# A helical minibinder against a WYL domain-containing protein

The target's only cysteine sits on a helix, next to an isoleucine and close to a loop bearing a methionine and a histidine. This helix, its flanking loops and a neighbouring strand formed the site for a 77-residue minibinder against a WYL domain-containing protein from Oscillospiraceae.

Target sequence: MKKYLLKVRYALSGLRVYEVETDNIYRIIGKIICTSMEHIVRIDFSQFTLERLQYWIDEGFKINKYKEPVLSEDESEDVE

Starting binder: SEEAVEDLIQGLVAGYSKLFRKGKLSSDEIERRALDQLREFRDQLVEEGRIDAAEAILSPEFRRRLREAFDEVAREQ

The predicted pose of the binder on its target:
């Protein structure tokens, strides 16, 4: 498991910043690409550090937690 | 890399499975949306100078593997 800051820029909603813990960041990216109802302009990620987290908080962004779905799966709508 | 491409396909398949279970979109519509979005991601990779990764995305082999995986999920209904 590694932690990432994942940044998804949506065409209308703007930039959303996620804290993601996963063994496979590209699986997360693929799922976001497939399930998003809004057009995504750009996807970036970086290794999680407290400095990077604080930077985005200081810029005024809410940091969203991305959880990979368990078998119940209703939680995926929160990614958008 | 090949691992990154495989991992991306796994994520696309997981997303497909979720949307397909909701029943609001057909398999073809889900695939069309995913491919349109992947084209945007490929263009980002080209802009970043990641040409090898960009060429792997949406290659004929990638599209074939994706279609086969989507079809398999649909058959498991």
């Amino acid at each position: 498991m590694k932690k990432y800051l994942l940044k998804v820029r949506y065409a209308l909603s703007g930039l959303r910043v996620y804290e993601v813990e996963t063994d496979n960041i590209y699986r997360i990216i693929g799922k976001i690409i497939c399930t998003s109802m809004e057009h995504i302009v750009r996807i970036d990620f970086s290794q999680f550090t407290l400095e990077r987290l604080q930077y985005w908080i200081d810029e005024g962004f809410k940091i969203n937690k991305y959880k990979e779905p368990v078998l119940s799966e209703d939680e995926s709508e929160d990614v958008e | 890399s090949e691992e990154a491409v495989e991992d991306l396909i796994q994520g696309l398949v997981a997303g497909y499975s979720k949307l397909f279970r909701k029943g609001k979109l057909s398999s073809d519509e889900i695939e069309r949306r995913a491919l349109d979005q992947l084209r945007e991601f490929r263009d980002q990779l080209v802009e970043e100078g990641r040409i090898d990764a960009a060429e792997a995305i949406l290659s004929p082999e990638f599209r074939r593997r994706l279609r086969e995986a989507f079809d398999e999920v649909a058959r498991e209904q």

Structures and binding effects alike were computed, so they are presumably sensible estimates but not measurements. Each candidate was made from, and compared with, the best binder so far, called the working design.

## Ile30Leu + Leu38Val

The Ile30Leu + Leu38Val candidate was predicted to be a large regression from the starting binder. Both positions lay in the binder's second helix. Ile30 had grazed the target's Cys34, whereas leucine made no lasting contact. Leu38 had rested against the target's Ile33, which the shorter valine only brushed. Binder Phe41 gained contact with target Tyr26, but looser packing along the target helix may have outweighed that. Neither mutation was tested alone.

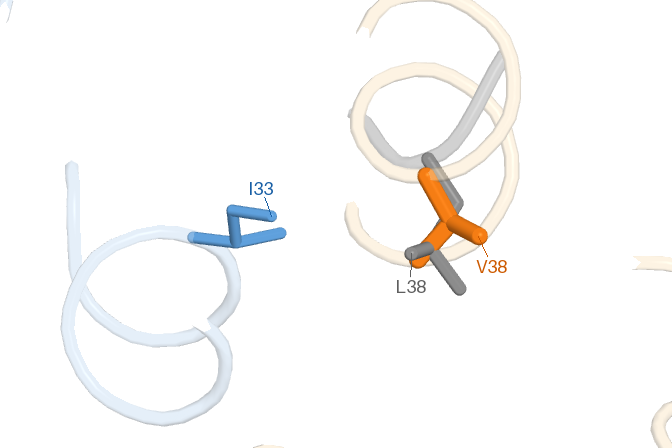
Leu38Val beside target Ile33, with the old side chain in gray, the new one in orange and the target in blue. Only one of the repeated predictions is pictured each time, with dashes for its possible hydrogen bonds; the text goes by what most predictions agree on, which may be fewer bonds.

## Glu40Trp

Glu40Trp severely undermined the modelled interaction. Glu40, in the second helix, had leaned on the target's His39. Tryptophan instead spread over target Ile33 and Ile40 through Ile43, hydrogen bonding to the Ile40 backbone. Meanwhile binder Gln37 stopped packing against Ile40, suggesting that the indole gained its surface at a neighbour's expense.

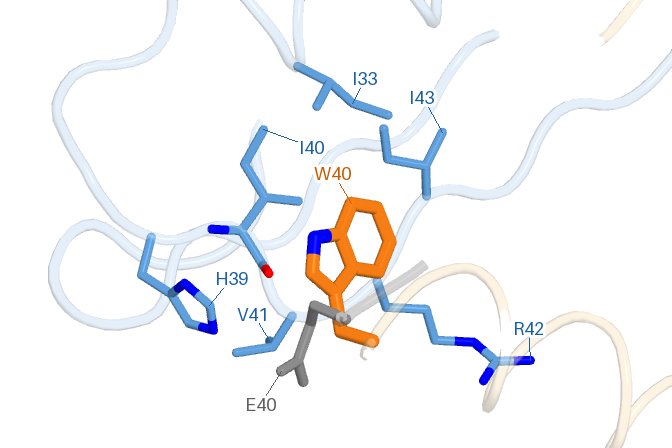
Glu40Trp with target Ile33, His39 and Ile40 through Ile43.

## Ala34Arg

The Ala34Arg variant was expected to bind much less tightly than the working design. Ala34, also in the second helix, had only skimmed target Ile33, while arginine pressed against Cys34. A long, charged side chain was probably hard to accommodate so close to this largely nonpolar face.

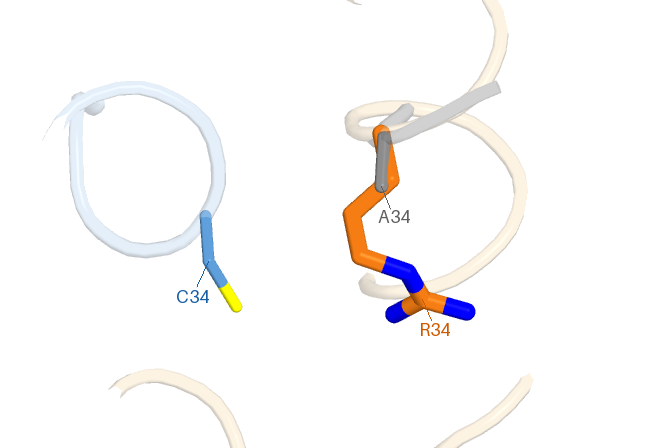
Ala34Arg beside target Cys34.

## Gln10Asp

With Gln10Asp, predicted binding held steady. Gln10, in the first helix, had lain against target Arg27. The shorter aspartate scarcely reached it and formed no salt bridge, despite its complementary charge. Binder Lys18 also came near the like-charged target Lys31. The starting binder remained the working design.

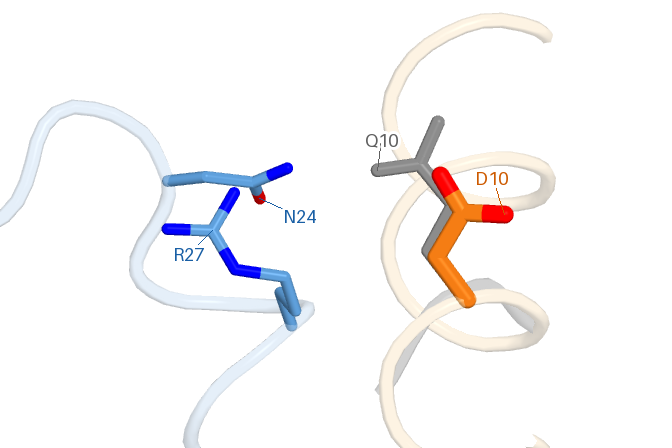
Gln10Asp near target Asn24 and Arg27.

## Asp7Trp + Ser59Thr

Swapping in Asp7Trp + Ser59Thr gave a stronger predicted binder. Asp7, in the first helix, had touched and hydrogen bonded to target Asn24. Tryptophan gave up that bond but covered Asn24, Tyr26 and Arg27, an aromatic and cationic neighbourhood well suited to an indole. Binder Ala34 also settled against target Cys34. Loop position 59 made no steady contact as either residue, so tryptophan was the likelier contributor, although it was not isolated. Both mutations were carried forward.

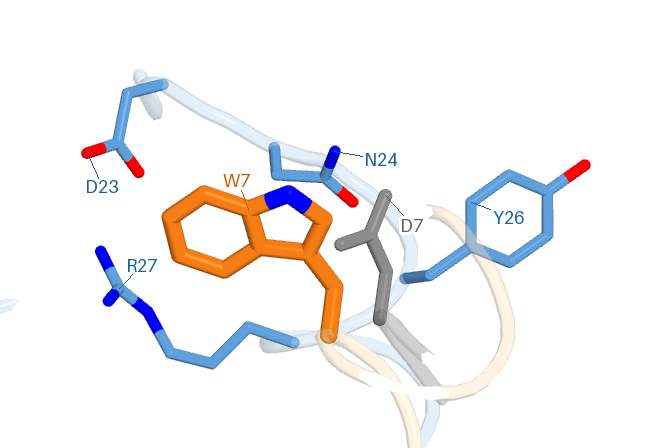
Asp7Trp with target Asp23, Asn24, Tyr26 and Arg27.

## Gln37Lys

Gln37Lys marked a steep predicted decline from the working design. From the second helix, Gln37 had packed against target Ile33, His39 and Ile40, with hydrogen bonds to His39 and the Ile40 backbone. Lysine kept Ile33 but turned to Ser36 and bonded to its backbone. An amide both donates and accepts hydrogen bonds, and lysine, a longer donor, apparently could not reproduce its fit.

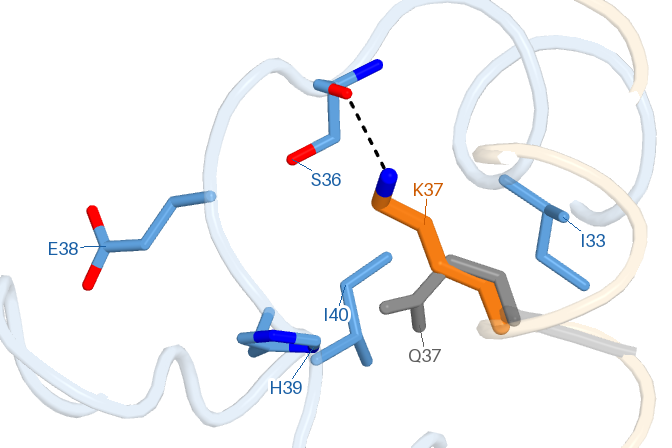
Gln37Lys with target Ile33, Ser36, Glu38, His39 and Ile40.

## Gln37Pro

Gln37Pro badly weakened the computed interaction. No reliable bound arrangement emerged, so its contacts could not be read. Proline lacks glutamine's side-chain amide and interrupts helical hydrogen bonding, and either property could have contributed.

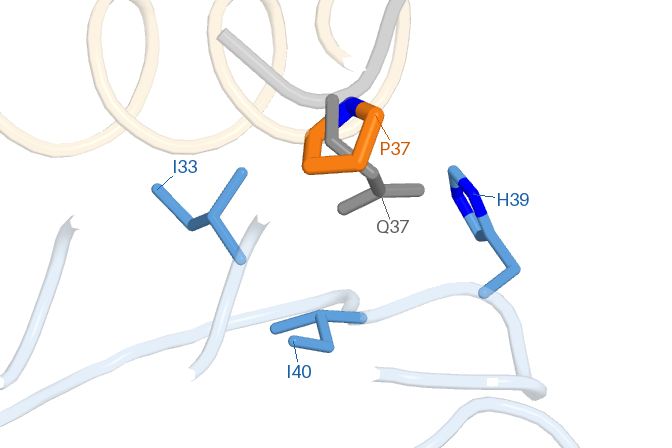
Gln37Pro with target Ile33, His39 and Ile40.

## Tyr16Phe

The Tyr16Phe variant was predicted to bind more tightly than the working design. This first-helix residue only grazed target Cys34 both before and after, so the contacts did not explain the gain. Removing the hydroxyl may have suited nonpolar surroundings or the binder's own packing. Phe16 joined the working design.

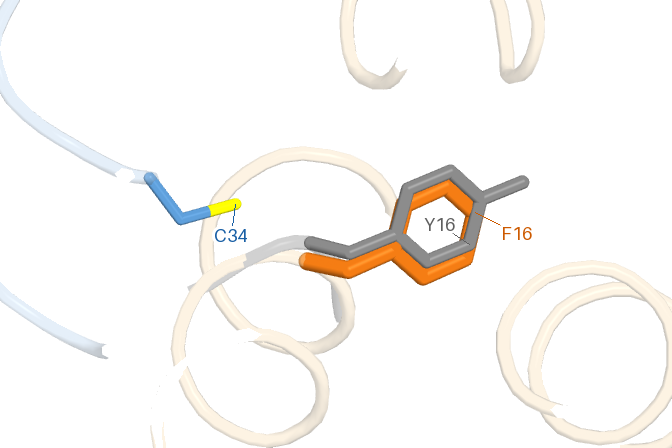
Tyr16Phe near target Cys34.

## Arg33Tyr

With Arg33Tyr, predicted binding weakened. Arg33, in the second helix, had rested on target Met37. Tyrosine retained that contact, reached Cys34, and hydrogen bonded to Ser36 and the backbones of Met37 and Glu38. However, binder Gln37 lost its packing against target Ile33, and the new polar contacts may have been poor compensation.

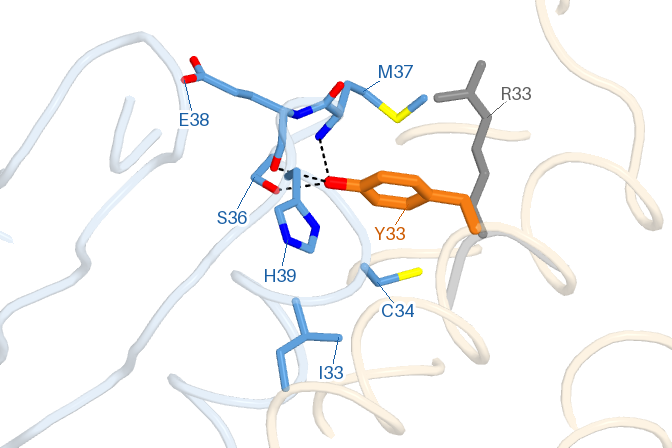
Arg33Tyr with target Ile33, Cys34 and Ser36 through His39.

## Leu25Tyr

Introducing Leu25Tyr left a binder expected to perform much like the working design. Leu25, in a loop, had made only glancing contact with target Met37. Tyrosine packed against it, and binder Gln37 gained contact with target His39. Although aromatic rings pair well with methionine, the added surface brought no evident benefit, and leucine stayed.

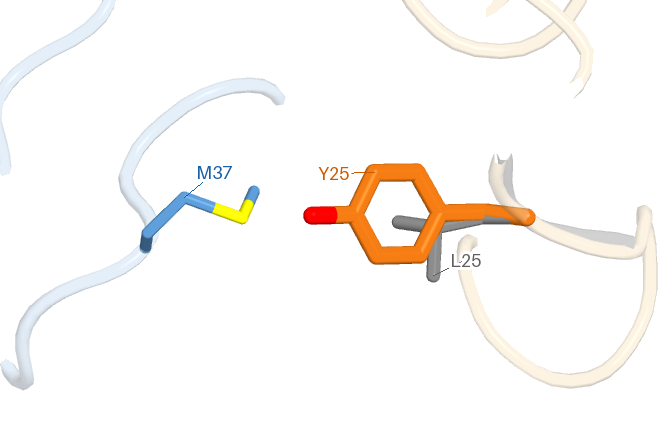
Leu25Tyr beside target Met37.

## Ser17Arg

Ser17Arg amounted to no predicted change from the working design. Neither side chain at this first-helix position made persistent contact with the target, which probably explained the tolerance for extra length and charge. Serine was retained.

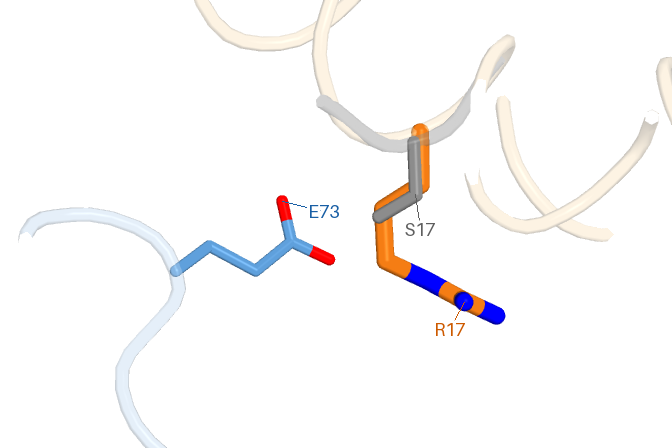
Ser17Arg shown with target Glu73.

## Gln37Asp

Gln37Asp undermined the predicted interaction. Aspartate preserved glutamine's hydrogen bonds to target His39 and the Ile40 backbone, along with packing on Ile40. Yet the shorter side chain lost target Ile33, as did binder Phe41. Taken with lysine and proline, this suggested that the position needed both glutamine's polar contacts and its nonpolar reach.

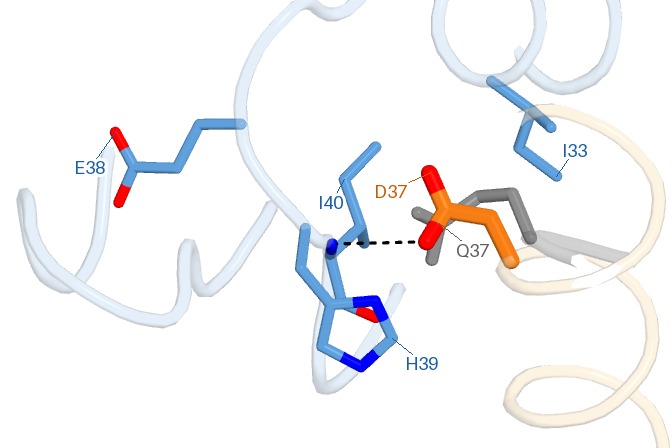
Gln37Asp with target Ile33, Glu38, His39 and Ile40.

## Ala34Lys + Phe70Met

The Ala34Lys + Phe70Met variant was modelled as binding far less tightly than the working design. Where alanine had skimmed target Ile33 and Cys34, lysine packed against both and hydrogen bonded to their backbones and that of Ser36. In the fourth helix, Phe70Met removed a faint contact with Cys34.

Binder Gln37 and Glu40 gained interactions with target His39, and Phe41 with Tyr26, but both Gln37 and Leu38 came off Ile33. Lysine may have wedged them away, though the two mutations could not be separated.

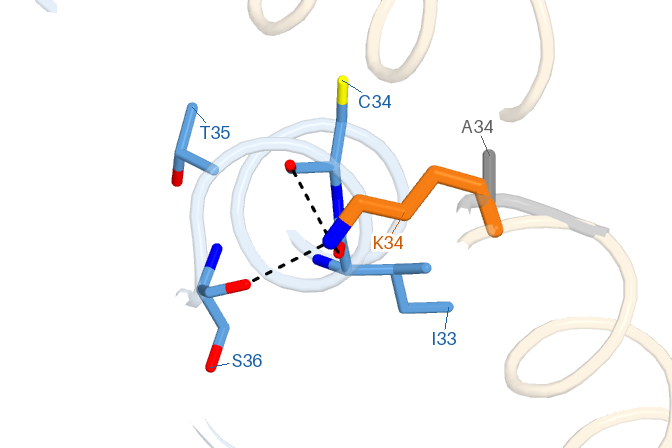
Ala34Lys with target Ile33, Cys34, Thr35 and Ser36.

## Ala14Val + Ala34Tyr

With Ala14Val + Ala34Tyr, predicted binding fell sharply. Valine, in the first helix, firmed up a slight contact with target Lys31, and binder Leu19 gained Cys34. Tyrosine touched target Ile33 and Cys34 as lightly as alanine had. The contacts offered no clear cause. Bulk at position 34 was a plausible one, but valine could not be excluded.

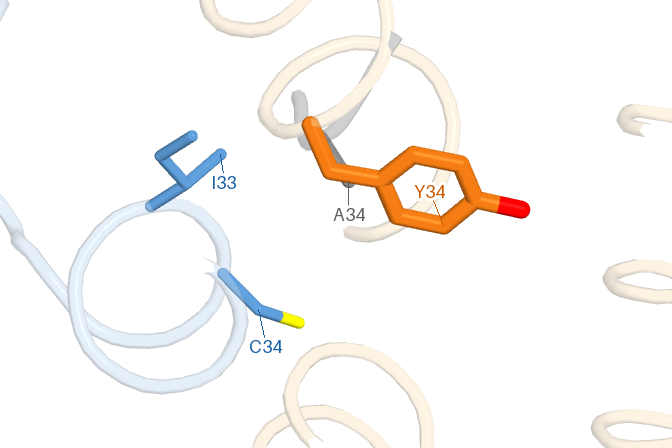
Ala34Tyr near target Ile33 and Cys34.

## Ala34Leu

Swapping in Ala34Leu produced a weaker predicted binder. Leucine exchanged alanine's light touch on target Ile33 and Cys34 for packing on Cys34 alone, while binder Gln37 gained His39. Because even a nonpolar replacement fared worse, size seemed the common difficulty at this position.

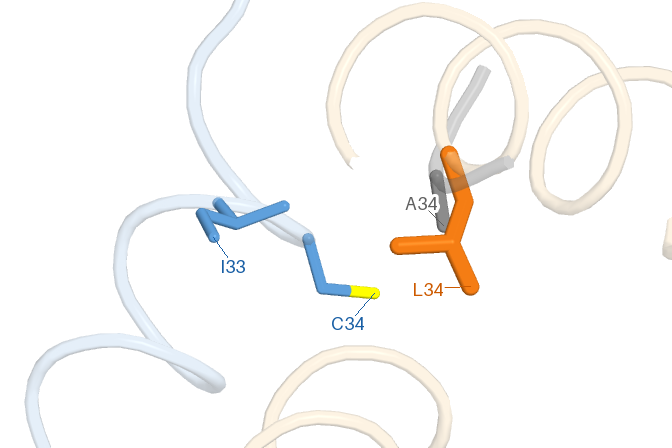
Ala34Leu beside target Ile33 and Cys34.

## Ala4Met

Ala4Met was a predicted improvement on the working design. Near the start of the first helix, both alanine and methionine packed against target Tyr26. The partner was unchanged, but a flexible, sulfur-containing side chain could plausibly cover the ring more fully. The mutation was kept.

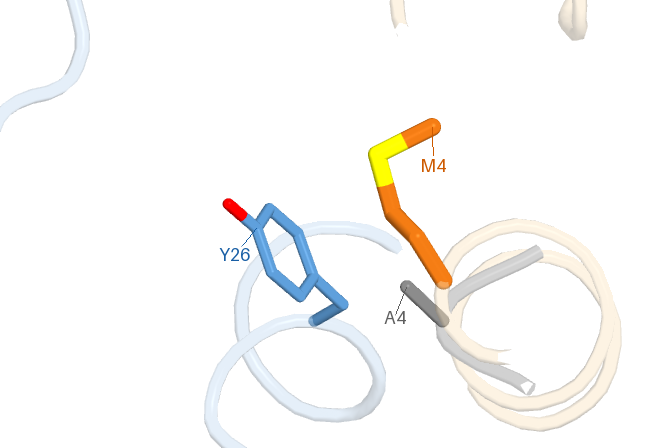
Ala4Met beside target Tyr26, with the previous binder overlaid on the new pose.

## The resulting design

The best design combined Ala4Met + Asp7Trp + Tyr16Phe + Ser59Thr. It was predicted to bind far better than the starting binder, with a confidently modelled interface.

Final binder: SEEMVEWLIQGLVAGFSKLFRKGKLSSDEIERRALDQLREFRDQLVEEGRIDAAEAILTPEFRRRLREAFDEVAREQ

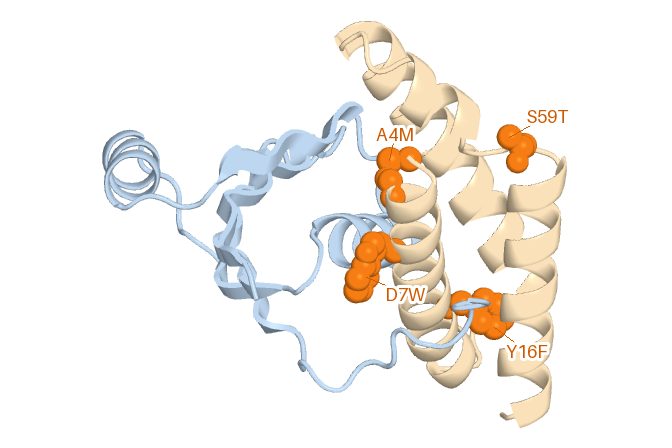
The final complex, with the target in pale blue, the binder in pale orange and the mutated side chains as orange spheres.

## What the target wants from a binder

The predictions favoured large, mainly nonpolar side chains around target Tyr26: methionine at binder position 4 and, judging from a paired mutation, tryptophan at 7. Phenylalanine was preferred to tyrosine at 16.

Along the target helix, binder Leu8, Leu12, Leu38 and Phe41 covered Ile29 and Ile33, while Gly11 made a backbone hydrogen bond with Lys31. Gln37 linked Ile33 to the Ile40 backbone and outperformed every replacement tried. Binder Leu19, Leu25 and Arg33 met target Met37, and Glu40 met His39. At the strand, binder Gln44 bonded to the Ile43 backbone, and Glu47 and Glu48 formed salt bridges with Arg42, although these three were never varied.

The predictions argued against enlarging Ala34, replacing Gln37, or introducing tyrosine at 33 or tryptophan at 40, while the mutations at 10, 17 and 25 made little difference. Above all, they favoured preserving the packing on target Ile33, since candidates that loosened it fared worse even when they gained hydrogen bonds nearby.